# A nanobody against an Erysipelothrix PRD domain-containing protein

The target was a PRD domain-containing protein from Erysipelothrix.

Target sequence: MEERLKVLRENNIIDQDVHDYCLNVYEGIIKREGLDSSAAEVLLTHLAMATQRIRNDDVVNAMDDFILDEIKMFADFERVQVLTTEILTDGVVEFPDSEMQFIWLHLSNVLRENGGDN

Starting nanobody, numbered sequentially along the chain: QVQLAESGGGLVQAGGSLRLSCAASGRISNFQIMGWFRQAPGKERDFVAGINTRDGSTYYADSVKGRFTITRDNYKNTLYLQMDSLKPEDTAVYYCKGAERDPGTRWVRPVWGQGTLVTVSS

Structure prediction before any mutation:
Amino acid sequence: MEERLKVLRENNIIDQDVHDYCLNVYEGIIKREGLDSSAAEVLLTHLAMATQRIRNDDVVNAMDDFILDEIKMFADFERVQVLTTEILTDGVVEFPDSEMQFIWLHLSNVLRENGGDN
Amino acid sequence: QVQLAESGGGLVQAGGSLRLSCAASGRISNFQIMGWFRQAPGKERDFVAGINTRDGSTYYADSVKGRFTITRDNYKNTLYLQMDSLKPEDTAVYYCKGAERDPGTRWVRPVWGQGTLVTVSS
């Protein structure tokens, strides 16, 4: 995980404070929650790219409502919302709803991979 | 820069109630998200409750769900935490925190209060 964030920083894909933010999320939340996995690497890579995109004023379109509804029906969606809230309170950019929805998607995948939550 | 100041902590018997306040020196609508965190002696800081200031959605840690209620008053620029059915395990310093928008940008920064002590005796 740390190596992936380091590569993004060294290639100037993300700024230093974006790198530090994502590293703090990994160390302080992901590892604490026992969620370290390949899905967590995808989440943190997405978080880094999204944070840098928002900083660069490049905002993505909102997620398809059908996909969004499916995420909200995930049995552990409440935990997804709690984790997202904690992640965003340490953030360095304001996440628009469109980017927050993708964080929800990636966290849902992390929880499915680590929890056997069905 | 907006400052956050907690109050309302104190000593209470198990089963009792307290209401914490977090007064902001500016508009709480300038925050994307606000929340309550707590740190018990010798432990890491734990998330307690959060609120999305745009739509009013609330979120709770499992350990406090059904006992604690986060609310806000945009007129008074104050965030509240109503704590009911308190347990000795709730003993901690409670911190208010938020992600404050930097005006004219999409940048935010974390803002912490100084904390208020809650002690729940058995």

All structures and effects described here were predicted by computation, and none was checked in the laboratory.

## CDR2 and the acidic patch

The first step, R54V in the nanobody's CDR2, was predicted to diminish binding. The arginine had formed salt bridges with the target's E94 and D97, whereas with valine the complex could not be modelled reliably. A short, uncharged side chain cannot pair with carboxylates, which may have been the cost.

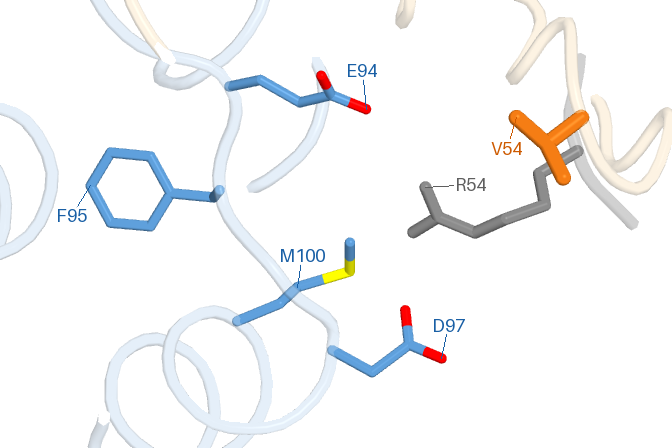
R54V is shown near target residues E94, F95, D97 and M100, with the old side chain gray, the new one orange and the target's residues blue. Throughout, dashed lines are the polar contacts of just the one model drawn; the text follows the consensus of the predictions, so the two can differ.

Leucine at the same position, R54L, was expected to hurt badly. It offered more reach than valine but still no charge for the target's E94 and D97. Again no dependable binding geometry emerged, so the larger penalty went unexplained. The starting design remained the parent sequence, the best so far and the basis for the next change.

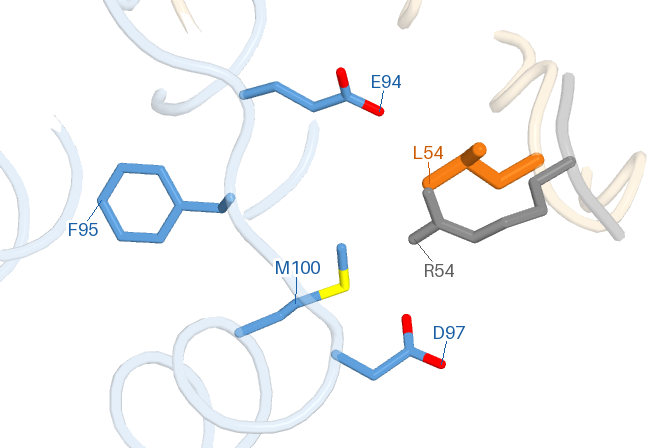
R54L is shown with target residues E94, F95, D97 and M100.

## CDR3 along the target's R55 and the loop around V92

In CDR3, the change W107D was predicted to boost binding. The tryptophan had rested against the target's R55, and the aspartate formed a salt bridge with that same residue. A complementary charge apparently suited this arginine better than a large aromatic surface did. D107 became part of the parent sequence.

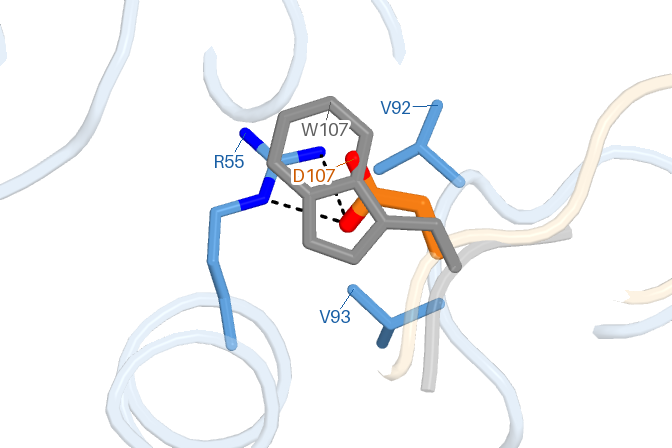
W107D is shown with target residues R55, V92 and V93.

The next step combined N52M in CDR2 with V108F in CDR3, and predicted binding fell sharply. N52 had made no consistent contact with the target. V108 had shared a backbone hydrogen bond with the target's V92 while lying against V92, V93 and E94. The variant could not be placed with confidence and was dropped. Phenylalanine may have crowded that backbone pairing, but the two changes could not be judged separately.

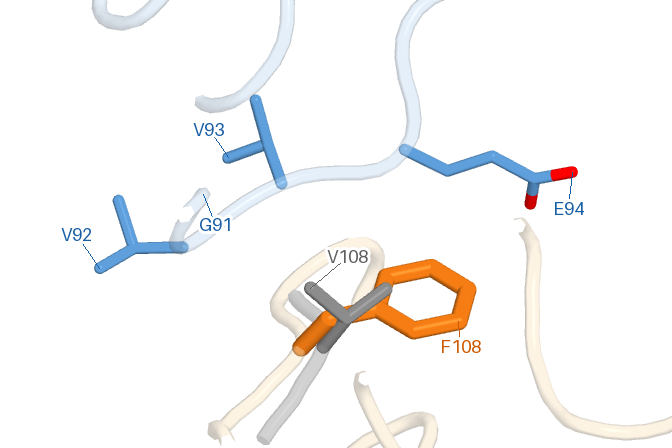
V108F is shown with target residues G91, V92, V93 and E94.

V108A, made on its own, was expected to help. Alanine kept the backbone hydrogen bond and the packing against the target's V92 and V93, giving up only the contact with E94. Elsewhere, the nanobody's K97 and P110 settled against the target's D90 and its I33 against T85, while its Y59 lost touch with V82. Perhaps the smaller side chain let CDR3 sit more snugly. A108 was carried forward alongside D107.

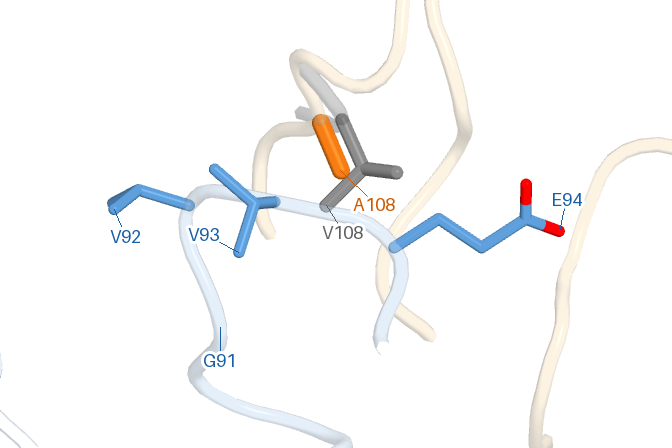
V108A is shown beside the target's G91 through E94.

Adding a hydroxyl there, through A108S, was predicted to diminish binding. Serine retained the backbone pairing with the target's V92 and added hydrogen bonds to the backbone of G91 and V93. However, it no longer packed against V92, and the nanobody's R101 lost its packing against the target's E94. The new bonds may not have repaid those losses and the cost of stripping water from a hydroxyl, and alanine stayed.

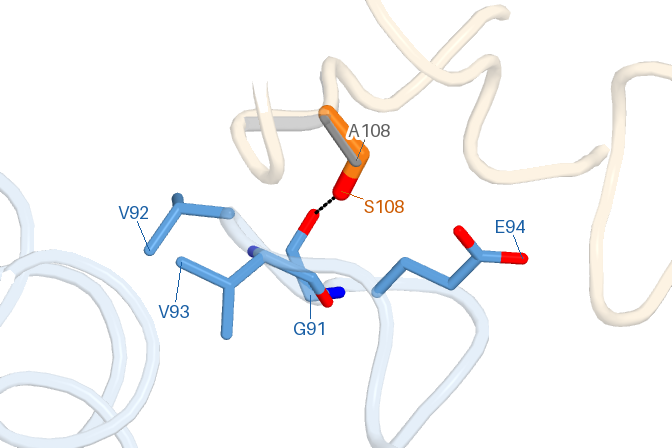
A108S is shown with target residues G91, V92, V93 and E94.

## CDR3 beside the target's D90

Further along CDR3, P110A was expected to hurt. Proline had leaned on the target's D90, whereas alanine only grazed T89, D90 and G91. A new contact between the nanobody's A99 and the target's T89 did not compensate. The proline ring probably supplied both a packing surface and a restraint on the loop's shape.

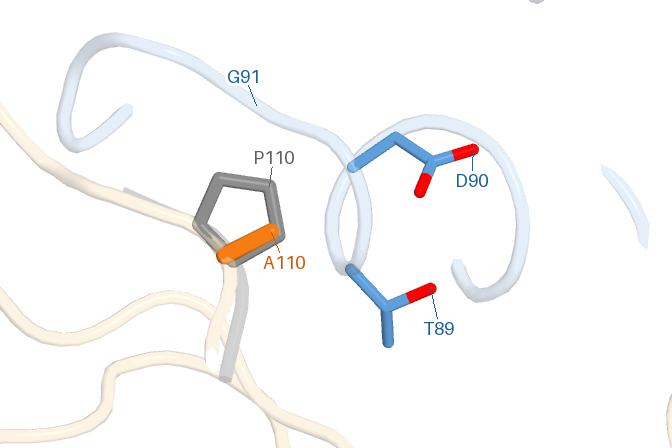
P110A is shown with target residues T89, D90 and G91.

A polar replacement, P110N, also diminished predicted binding. Asparagine lay against the target's D90 as proline had, and even hydrogen-bonded to its backbone, while the nanobody's Y59 regained the target's V82. The contacts alone did not explain the result. Losing proline's rigidity would fit both substitutions, and the parent sequence kept P110.

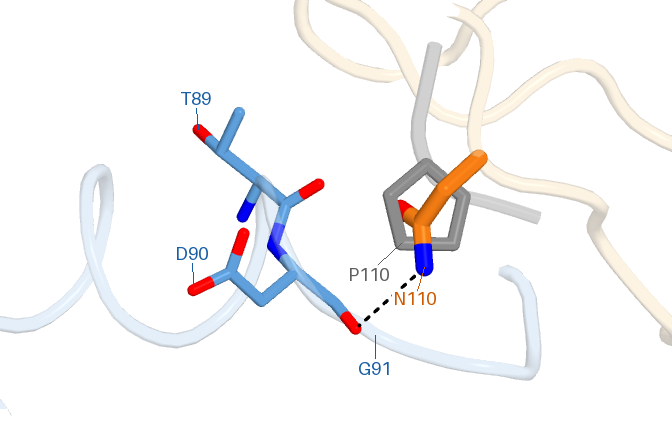
P110N is shown beside the target's T89, D90 and G91.

## CDR1 and CDR3 where helix meets loop

Pairing I33R in CDR1 with R101S in CDR3 was expected to hurt severely. Isoleucine had covered the target's T85, L88 and T89, but arginine touched only L88. At position 101, packing and a salt bridge with the target's E94 gave way to a hydrogen bond, and the nanobody's P110 also came away from D90. Either the reduced nonpolar contact or the lost charge pair could have been responsible, and neither change was kept.

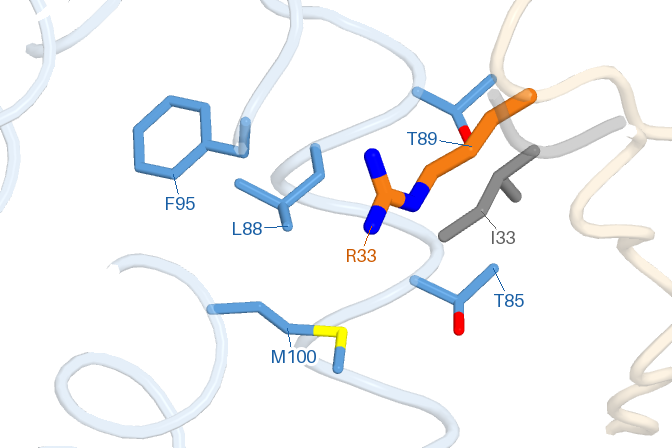
I33R is shown with target residues T85, L88, T89, F95 and M100.

Back in CDR3, A108L was predicted to diminish binding greatly. Leucine kept alanine's contacts and reached the target's E94 as well. The nanobody's Y59 also met V82, and its K97 hydrogen-bonded to the backbone of T89. Yet the packing gained with alanine disappeared: I33 against the target's T85, and K97 and P110 against its D90. This reversal suggested that bulk at position 108 bought local contact at the expense of the neighbouring fit.

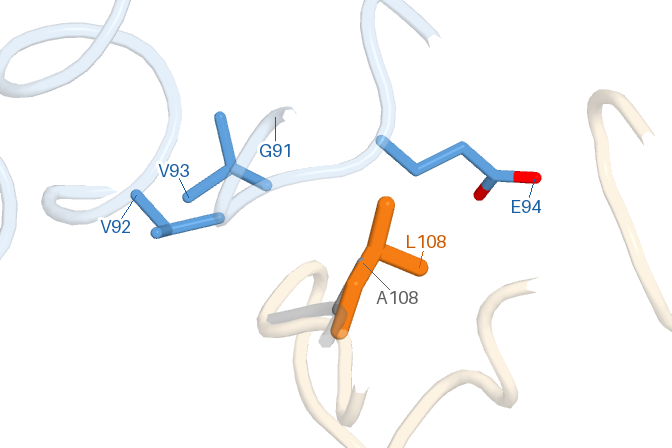
A108L is shown with target residues G91, V92, V93 and E94.

## CDR2 facing the target's E94 and D97

Removing a CDR2 side chain altogether, with R54G, was expected to hurt. In the current parent sequence the arginine formed a salt bridge with the target's D97, and glycine made no lasting contact in its place. The nanobody's A99 picked up the target's T89, but this apparently could not offset the missing charge or a more flexible loop.

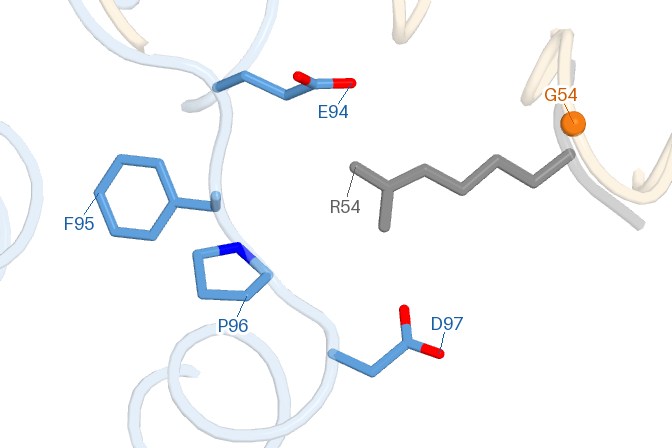
R54G is shown with target residues E94, F95, P96 and D97.

With the aromatic change R54F, predicted binding dropped steeply. Phenylalanine lay against the target's D97 instead of forming a salt bridge, and the nanobody's A99 again met T89. Covering a carboxylate with a nonpolar group can deprive it of water without offering a partner, which might explain why the ring fared worse than no side chain at all.

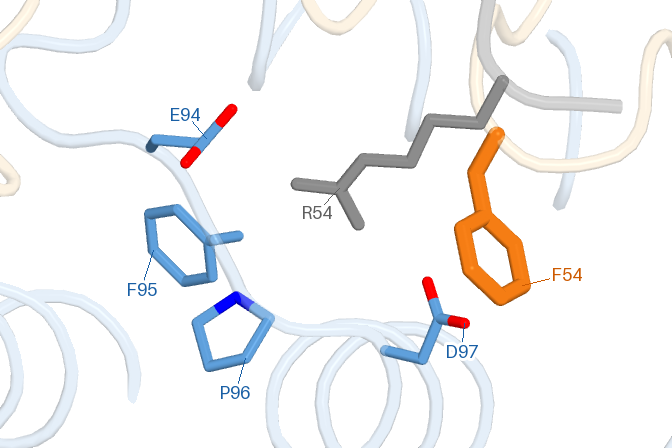
R54F is shown beside the target's E94 through D97.

R54Y was predicted to leave binding about unchanged. Tyrosine gave up the salt bridge with the target's D97, but it packed against E94 and hydrogen-bonded to it, while the nanobody's framework residue F37 gained contact with E86. The contrast with phenylalanine suggested that this acidic patch could accept a neutral side chain if it brought a hydrogen-bond donor. With no clear gain, the parent sequence retained arginine.

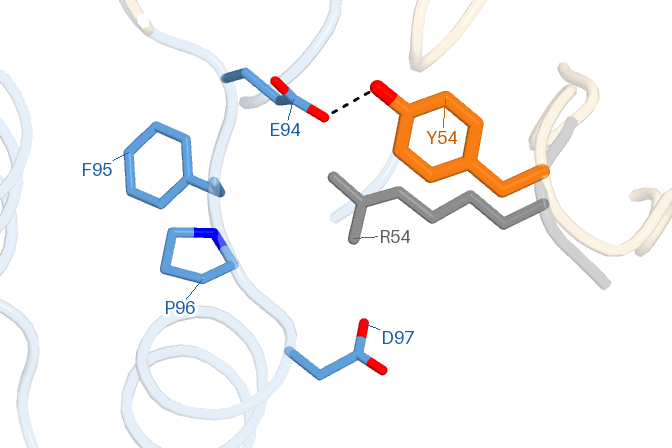
R54Y is shown with target residues E94, F95, P96 and D97.

## The target helix from Q81 to T89

Elsewhere in CDR2, Y59K was expected to do substantial harm. Tyrosine had rested on the target's Q81, and the lysine variant yielded no trustworthy model of the complex. Although this helix carried several acidic residues, a flexible, positive side chain seemed a poor substitute for a broad ring at this spot.

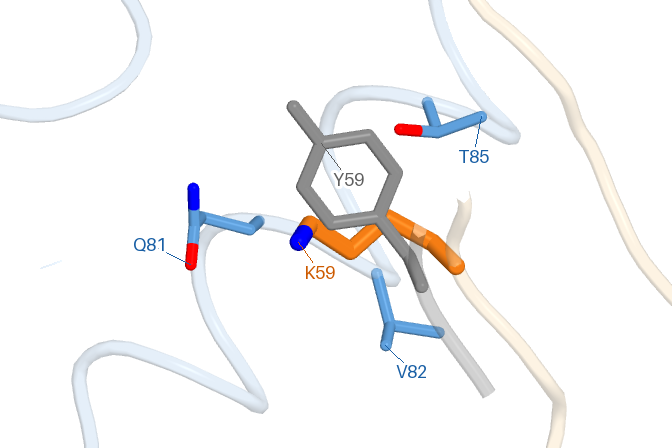
Y59K is shown with target residues Q81, V82 and T85.

Together, I33V in CDR1 and A99P in CDR3 were predicted to boost binding. Valine kept isoleucine's contacts with the target's L88 and T89 but released T85. Proline nestled against T89 and G91, which alanine had only brushed. The nanobody's F37 and Y59 also gained packing against the target's E86 and V82, respectively. The pair may have fitted the end of the helix more closely, though neither change could be credited alone. Both entered the parent sequence.

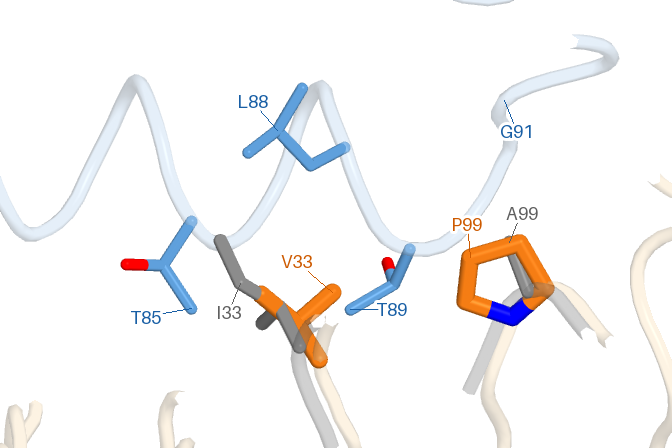
I33V and A99P are shown with target residues T85, L88, T89 and G91.

## Around the target's D57 and E94

The combination of R54W in CDR2 and R106M in CDR3 was expected to hurt greatly. In this parent sequence, R54 formed a salt bridge with the target's E94. R106 paired with the target's D57, lay against its I54 and shared a backbone hydrogen bond with E94. No reliable arrangement was found for the variant. Removing both positive charges from acidic partners was a plausible cause, but their separate shares remained unknown.

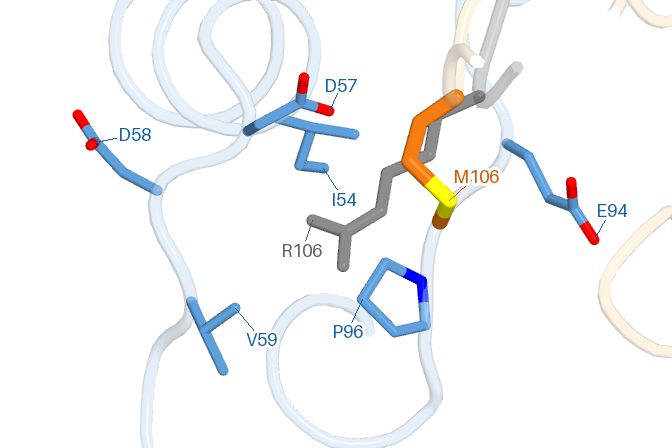
R106M is shown with target residues including I54, D57 and E94.

## CDR1 and CDR2 across the helix

G35N in CDR1, made with Y59L in CDR2, was predicted to diminish binding sharply. Glycine had just skimmed the target's T89, while tyrosine had spanned Q81, V82 and T85. Neither replacement held a steady contact. The nanobody shifted on the target, and its V33 and K97 lost their packing against T89 and D90, respectively. Added bulk at position 35, the missing ring at 59, or both may have unseated it, and the parent sequence stood.

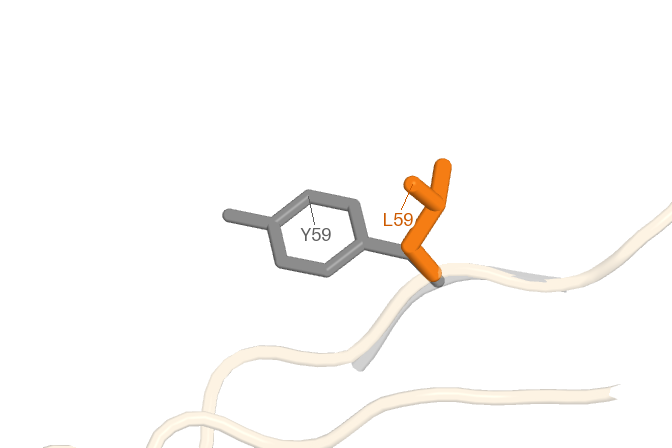
Y59L is shown with the old nanobody laid onto the new pose, with no target residue close enough to be drawn.

## The interface as a whole

The best design carried I33V, A99P, W107D and V108A. Its interface was modelled with confidence, and it was predicted to bind far better than the starting nanobody.

Final sequence: QVQLAESGGGLVQAGGSLRLSCAASGRISNFQVMGWFRQAPGKERDFVAGINTRDGSTYYADSVKGRFTITRDNYKNTLYLQMDSLKPEDTAVYYCKGPERDPGTRDARPVWGQGTLVTVSS

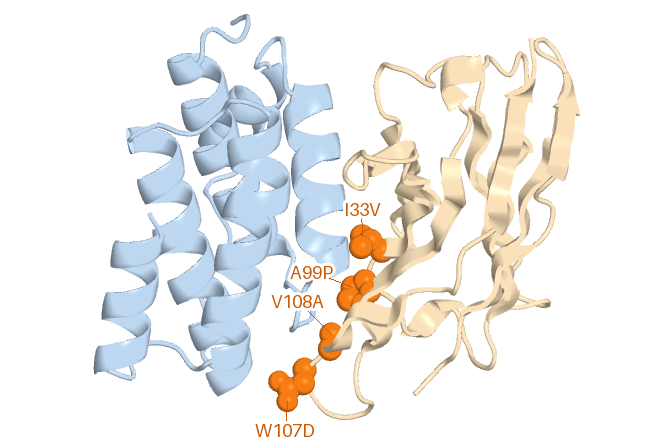
The whole final complex is shown with the target pale blue, the nanobody pale orange and the side chains that differ from the start as orange spheres.

The predictions favored a binder that matched the target's charges locally. The nanobody's R54 and R101 faced the target's E94, R106 faced D57, K97 faced D90 and K65 faced E78, while the target's R55 was better served by aspartate than tryptophan at position 107. Position 54 did best with a long side chain able to donate a hydrogen bond, either arginine or tyrosine.

Along the target's helix, the favored surface was aromatic and nonpolar: the nanobody's F37, F47 and Y59, with V33 and P99 as a pair near the helix end. Along the following target loop, the nanobody's Q32, R106 and A108 hydrogen-bonded to the backbone. Here the models preferred a small, nonpolar alanine at 108 and proline at 110.

The predictions argued against purely nonpolar side chains or glycine at 54, bulk or a hydroxyl at 108, lysine in place of the ring at 59, and giving up the proline at 110. They also favored the fit of the whole interface over any local gain, since several changes added a contact or hydrogen bond and were still expected to hurt.